The starting design is a 90-residue minibinder against a carbohydrate kinase PfkB domain-containing protein from a Candidatus Acetothermia bacterium. All structures and effects on binding here are computed, not measured.

Target: MAGLPAKSEQEIIQAGQHALDKGVEICLISHDITGDLLITRDGVWDLQARVPLSKFKNLVGADDALVGAFLYRLSEGDDVLEAVRFGMAAAIASAEIEPKMCLSKPAIELEMEQVEIVRKEGG

Starting design: MSLIEEIDRAYEEIDRMTDEEARRAYRRYRRERSLSGLRRLVMLLRLLRKLFPNQPVQTITIGNIEVRIIRLGGTIIFEIRRLRGRRRRR

Predicted complex (target, then binder):
Amino acid sequence: MAGLPAKSEQEIIQAGQHALDKGVEICLISHDITGDLLITRDGVWDLQARVPLSKFKNLVGADDALVGAFLYRLSEGDDVLEAVRFGMAAAIASAEIEPKMCLSKPAIELEMEQVEIVRKEGG
Amino acid sequence: MSLIEEIDRAYEEIDRMTDEEARRAYRRYRRERSLSGLRRLVMLLRLLRKLFPNQPVQTITIGNIEVRIIRLGGTIIFEIRRLRGRRRRR
Repeated sequence: MAGLPAKSEQEIIQAGQHALDKGVEICLISHDITGDLLITRDGVWDLQARVPLSKFKNLVGADDALVGAFLYRLSEGDDVLEAVRFGMAAAIASAEIEPKMCLSKPAIELEMEQVEIVRKEGG
Repeated sequence: MSLIEEIDRAYEEIDRMTDEEARRAYRRYRRERSLSGLRRLVMLLRLLRKLFPNQPVQTITIGNIEVRIIRLGGTIIFEIRRLRGRRRRR
């Protein structure tokens, strides 16, 4: 991958759409769990955490929580947007508590309100 | 014991594992297809990070889903595709 200067959101979206052309069905790009970009054939969505990064106590393992929770919901056949919301909520819940990962379903469900989903222009 | 406490304990156990112990655990979690769910996925991902800390690209299969995970600094890219018919028996 020679995309070291993929600095703009548009370049990131184009890279994700290129992956779709090669047979990928879902491309999710996550930056520090606070901003996710979901790219599918149905559209492009921006998902933002309403919790400021300064409120996080521990980011260790938060990305694993994101990935694990997201894939878990997908494996159960859930809608992809809600699966991403659940994954981000898990990452937020994990980052807001002590250095151990938190995977309580009630804690994750409380954080789902903190995930804002916006469809991006250009579709 | 709550799921959170089980995972916290398992995380501490994973962090203490030797490379050989981690490889056995990884193979066990990967093989346990009936042990689907959030705990299994999180443990598998943690073990992959421990076993391959310098490998930026990982590929895993979960049921009929293939996931390619690319880690670049603080950025994570997931490329997900469905495999042909898991009930392909079919």

The binder's third strand pairs with a target strand, with backbone hydrogen bonds from binder I76, F78 and I80 to target S30, L28, I26 and E25. Its third helix lays L38, L41 and L45 along a target helix, where binder R49 forms salt bridges with target D63 and D64.

## Candidate 1: L45Y

Binder L45 rests against target D64 and V67. Once L45Y is introduced, the predicted interaction weakens. No reliable pose emerges, but a tyrosine ring may be too bulky between the helices. The mutation is dropped.

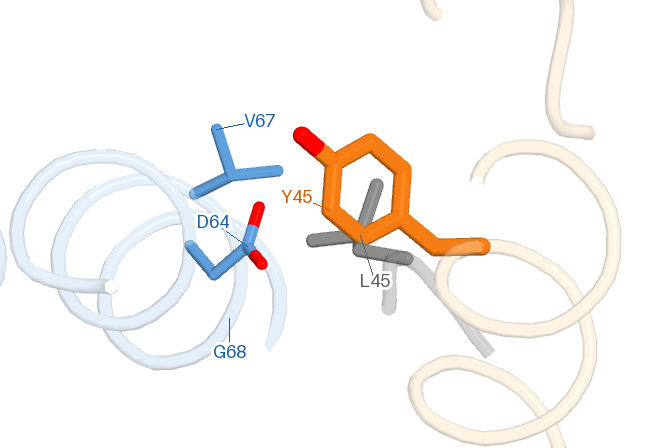
L45Y beside target D64, V67 and G68, with the old side chain gray, the new one orange and target residues blue. Here and below, any dashes link polar atoms that lie close in one sampled model; the description keeps to bonds found in a majority of the models.

## Candidate 2: R71S+E79K+R82D

Binder R71 has no stable partner, E79 touches target V24, and R82 forms a salt bridge with target E25. When you put R71S+E79K+R82D into the binder, predicted affinity falls sharply. The complex cannot be modelled reliably. Aspartate could repel target E25, though any of the three mutations may contribute.

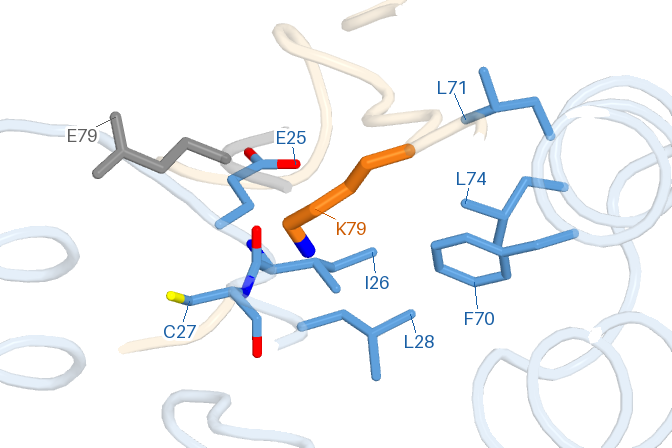
E79K, laid onto the earlier pose, near target E25, I26, C27 and L28.

## Candidate 3: Y11F+L41Q+R81K

Binder Y11 grazes target G61 and D64, L41 lies against target G68, L71 and Y72, and R81 touches target V24. If Y11F+L41Q+R81K is introduced, binding is expected to stay about the same. F11 meets target D64, Q41 keeps target L71 and hydrogen-bonds to the Y72 backbone, and K81 moves to target G23. Gains and losses may cancel, and the starting design stays.

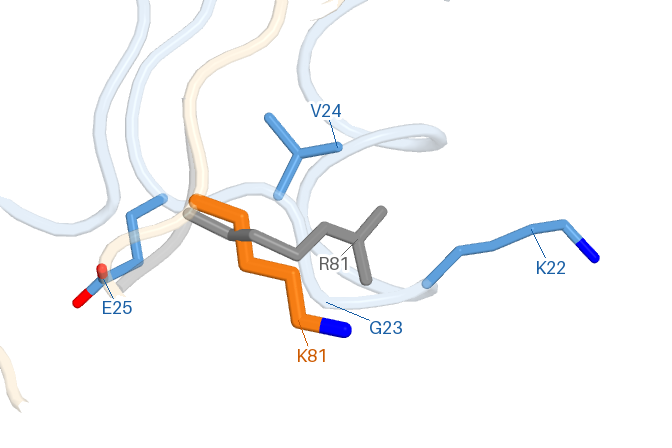
R81K beside target K22, G23, V24 and E25.

## Candidate 4: L72F+I80K+R82N

Binder L72 brushes target M1, I80 sits among target I26, F70 and L71, and R82 pairs with target E25. After L72F+I80K+R82N, the binder shows a predicted loss in affinity relative to the best design so far. Its pose is uncertain. A charge in a hydrophobic pocket and a missing salt bridge are both plausible costs.

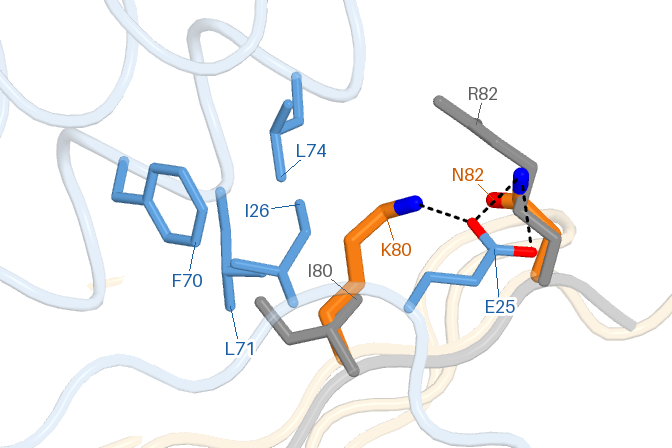
I80K+R82N with target E25, I26, F70, L71 and L74.

## Candidate 5: I80E

Here only binder I80 changes, in its pocket of target I26, F70 and L71. Once I80E is introduced, the modelled interaction weakens greatly. There is no dependable pose, but burying a carboxylate among nonpolar side chains would cost it its water with little in return.

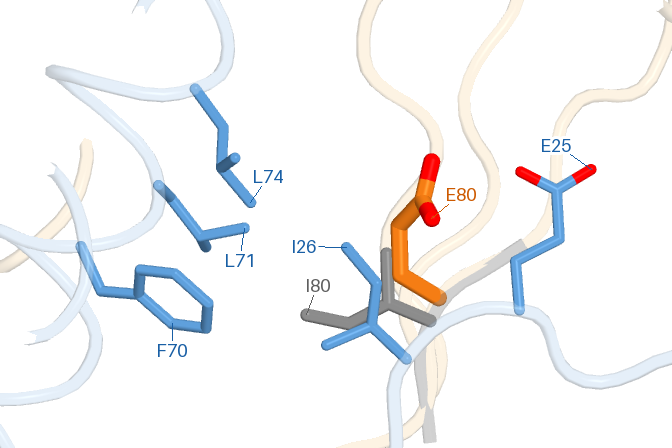
I80E with target I26, F70, L71 and L74.

## Candidate 6: E79I+I80F

Binder E79 touches target V24, while I80 faces the same pocket. When you put E79I+I80F into the binder, computed affinity falls steeply, and no clear pose results. Phenylalanine may be too large despite being hydrophobic, although its effect cannot be separated from that of E79I.

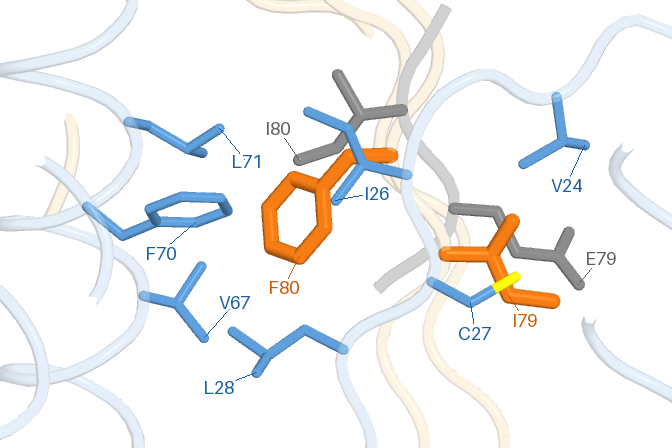
E79I+I80F with target V24, I26, F70 and L71.

## Candidate 7: I80L

Besides filling the pocket, binder I80 makes backbone hydrogen bonds with target E25 and I26. If I80L is introduced, predicted binding stays about the same. L80 keeps those bonds and the contact with target I26, but loses F70 and L71. An aliphatic side chain of this size apparently suffices. Isoleucine is retained.

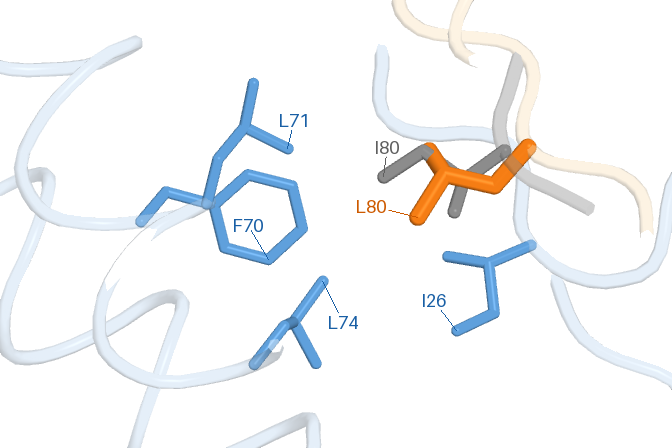
I80L with target I26, F70, L71 and L74.

## Candidate 8: R81Y

Binder R81, late in the third strand, leans on target V24. After R81Y, the binder is predicted to lose affinity. Y81 touches both target G23 and V24, so the contacts do not explain the loss. A positive charge near target E25 may help, which would fit the tolerance of lysine in candidate 3.

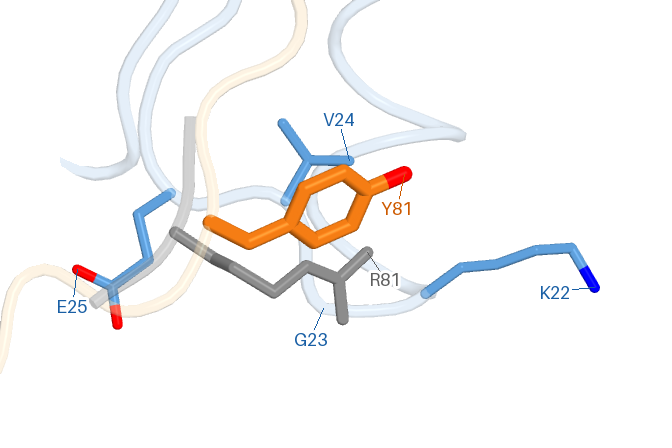
R81Y beside target K22, G23, V24 and E25.

## Candidate 9: I76T

Binder I76 pairs its backbone with target S30 and presses a nonpolar side chain against target D63. Once I76T is introduced, the predicted interaction strengthens. T76 keeps the pairing and hydrogen-bonds to target D63. Threonine probably suits the site because it retains the branched shape that strands favor while offering the carboxylate a hydroxyl. This becomes the best design so far.

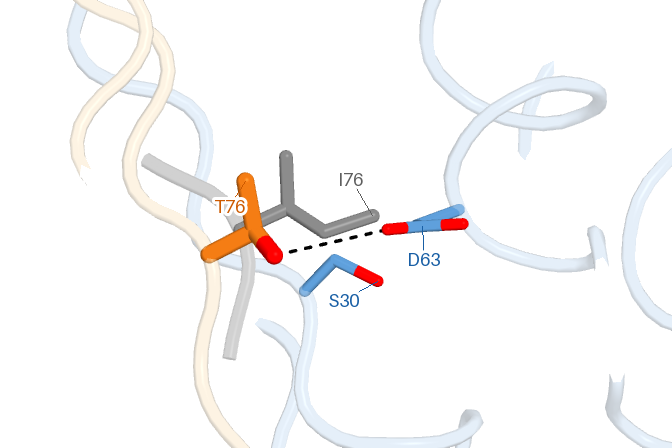
I76T with target S30 and D63.

## Candidate 10: L38Y+E79F+R81L

Binder L38 now touches target G68 and Y72, E79 meets target V24, and R81 meets target G23 and V24. When you put L38Y+E79F+R81L into the binder, predicted affinity falls. F79 spreads over target A19, V24 and C27, but Y38 keeps only target Y72 and L81 only target V24. The pose shifts, and binder R82 loses its bonds to target E25, which pairs with binder R86 instead. That rearrangement may outweigh the added packing.

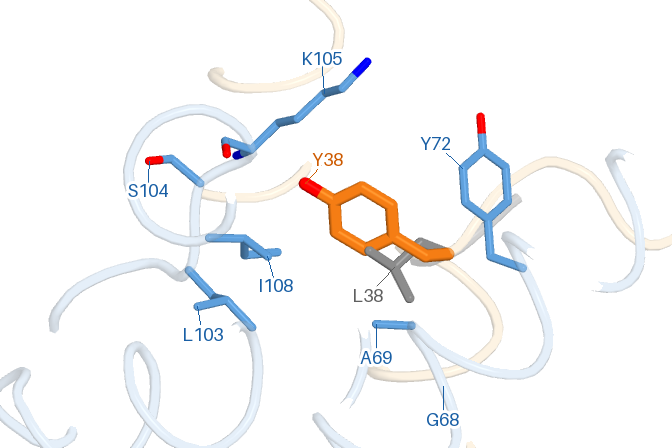
L38Y with target G68, A69, Y72 and L103.

## Candidate 11: E5D

Binder E5, in the first helix, touches target C102. If E5D is introduced, binding is expected to change little. The shorter D5 has no lasting contact, suggesting that this one contributes little. The mutation is not kept.

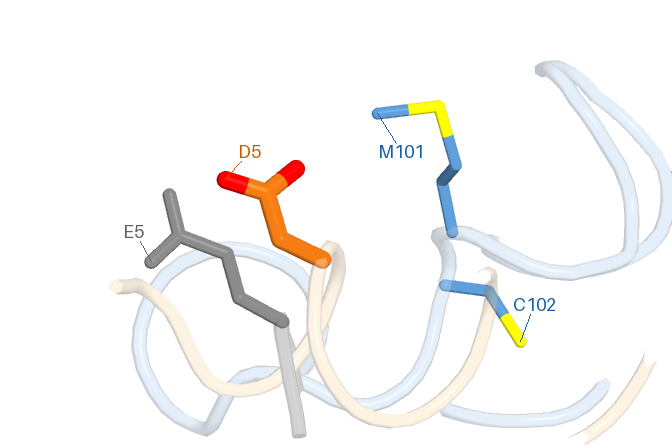
E5D near target M101 and C102.

## Candidate 12: L38M+L72E

Binder L38 lies against target G68 and Y72, while L72, in the second strand, has no regular partner. After L38M+L72E, predicted affinity is level with the best design so far. M38 adds target A69, apparently to little effect, and E72 stays off the interface. Neither is kept.

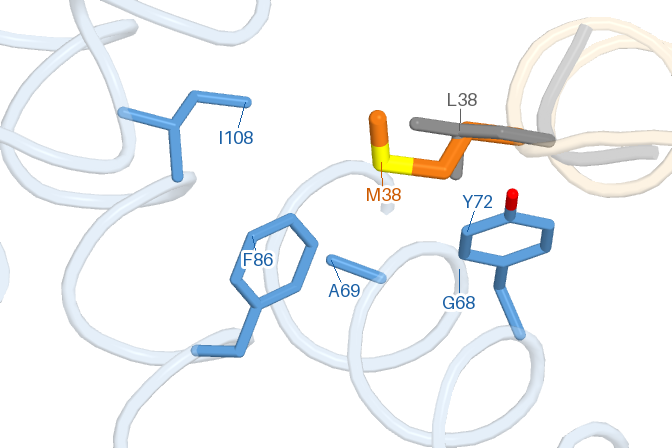
L38M with target G68, A69 and Y72.

## Candidate 13: D8R+G37F

Binder D8 hydrogen-bonds to the backbone of target C102 and L103, and G37 just reaches target Y72. Once D8R+G37F is introduced, the modelled interaction remains about as strong. R8 still touches target C102 but loses the hydrogen bonds, while F37 covers target L71 and Y72. These effects may offset each other, and the pair is left out.

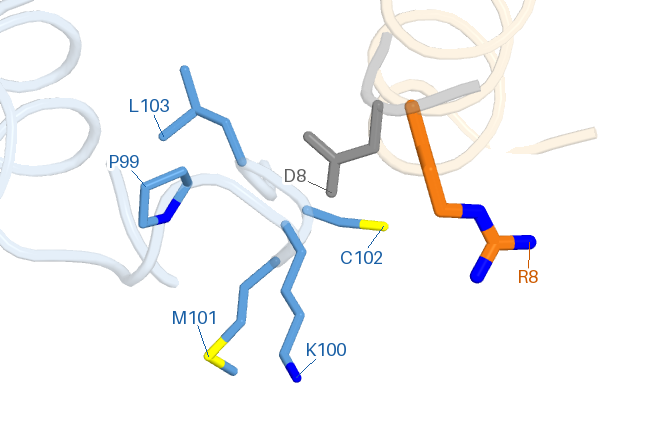
D8R beside target K100, M101, C102 and L103.

## Candidate 14: E5S+G37M

Binder E5 touches target C102, and G37 skims target Y72. When you put E5S+G37M into the binder, computed affinity holds. S5 lets go of the target, and M37 reaches target L71 and S75. Extra packing from position 37 again brings no evident net benefit, and neither mutation is kept.

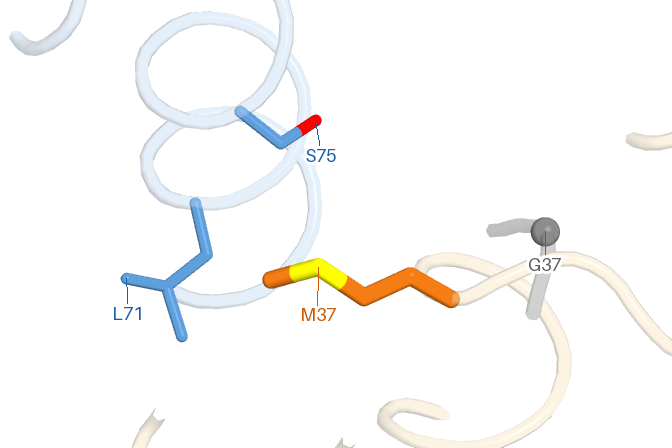
G37M near target L71 and S75, with the old binder laid onto the new pose.

## Candidate 15: L38R+G74S

Binder L38 contacts target G68 and Y72, and the backbone of loop residue G74 hydrogen-bonds to target H31. If L38R+G74S is introduced, predicted binding stays much the same. R38 still meets target Y72, perhaps through its aliphatic stem, while S74 only brushes target S30, H31 and D32. The best design so far is unchanged.

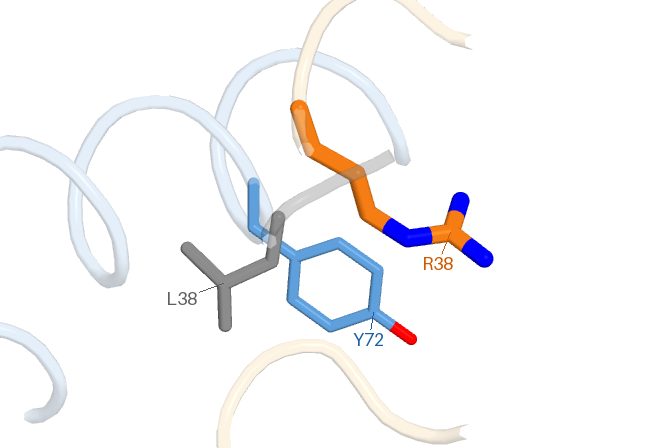
L38R beside target Y72, with the old binder laid onto the new pose.

## Candidate 16: L41Y+I65L+F78Y

Binder L41 touches target G68 and L71, I65 in the second strand grazes target L71, and F78 lies on target L28, D63 and V67. After L41Y+I65L+F78Y, the binder shows a predicted gain in affinity. Y41 adds target Y72, L65 settles against target L71 and L74, and Y78 keeps its backbone pairing and target L28 and V67. Binder T76 loses its hydrogen bond to target D63. Fuller coverage of the target helix probably explains the gain, but no single mutation can be credited. All three are carried forward.

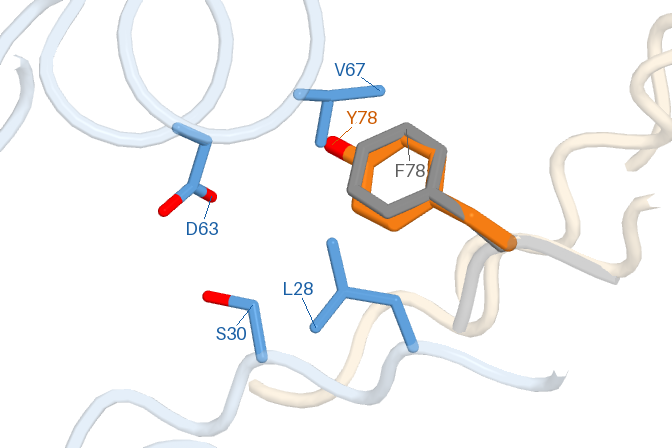
F78Y with target L28, S30, D63 and V67.

## Candidate 17: I4M

Binder I4, in the first helix, now touches target S104. Once I4M is introduced, the predicted interaction persists essentially unaltered. M4 only grazes target K100, which suggests a peripheral position. Isoleucine stays.

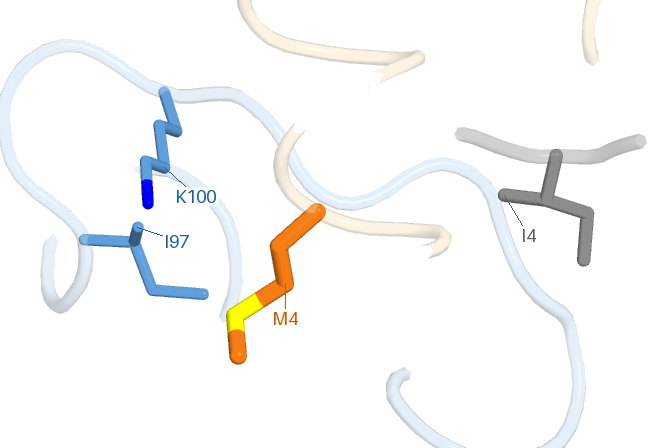
I4M near target I97 and K100, with the old binder laid onto the new pose.

## Candidate 18: E5L+T75R

Binder E5 now scarcely reaches target C102, while T75, at the start of the third strand, hydrogen-bonds to target H31. When you put E5L+T75R into the binder, predicted affinity rises. L5 has no stable contact, and R75 gives up the hydrogen bond to lie against target I12 and H31. Arginine's longer reach is a plausible cause, though the mutations are not tested separately. Both are kept.

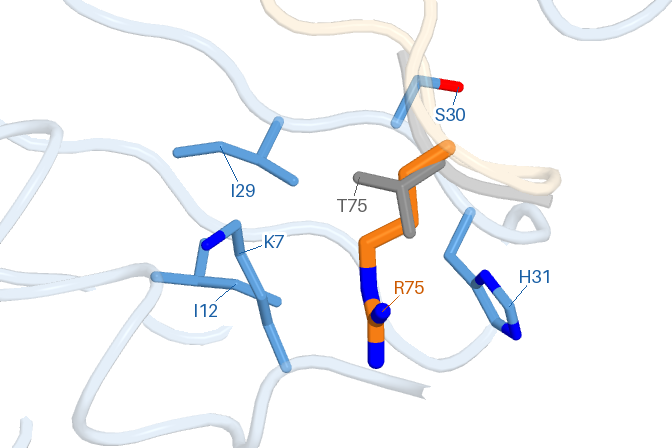
T75R with target K7, I12, I29, S30 and H31.

## The resulting design

The best design overall carries E5L+L41Y+I65L+T75R+I76T+F78Y. It is predicted to bind far better than the starting design, and its interface is modelled with confidence.

Final design: MSLILEIDRAYEEIDRMTDEEARRAYRRYRRERSLSGLRRYVMLLRLLRKLFPNQPVQTITIGNLEVRIIRLGGRTIYEIRRLRGRRRRR

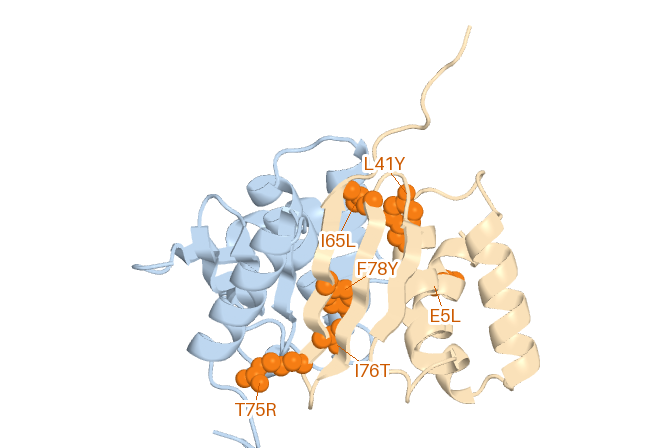
The final complex, with the target pale blue, the binder pale orange and the mutated side chains as orange spheres.

## What the target wants

The predictions favor a binder that pairs positions 76, 78 and 80 with the target strand and covers the neighboring helix. They prefer a medium aliphatic side chain at binder position 80, and threonine over isoleucine at 76, beside target D63. Binder Y41, L65 and Y78 are favored as a group around target V67, L71, Y72 and L74, as is R75 together with L5. The best model also retains binder L45 between the helices, R49 against target D63 and D64, and R81 and R82 near target E25. Binder positions 4, 5, 37 and 38 appear more tolerant.

In the binder, the predictions argue against glutamate at 80 and tyrosine at 45 or 81. With less certainty, because these mutations come in combinations, they also disfavor lysine or phenylalanine at 80 and replacing E79 or R82.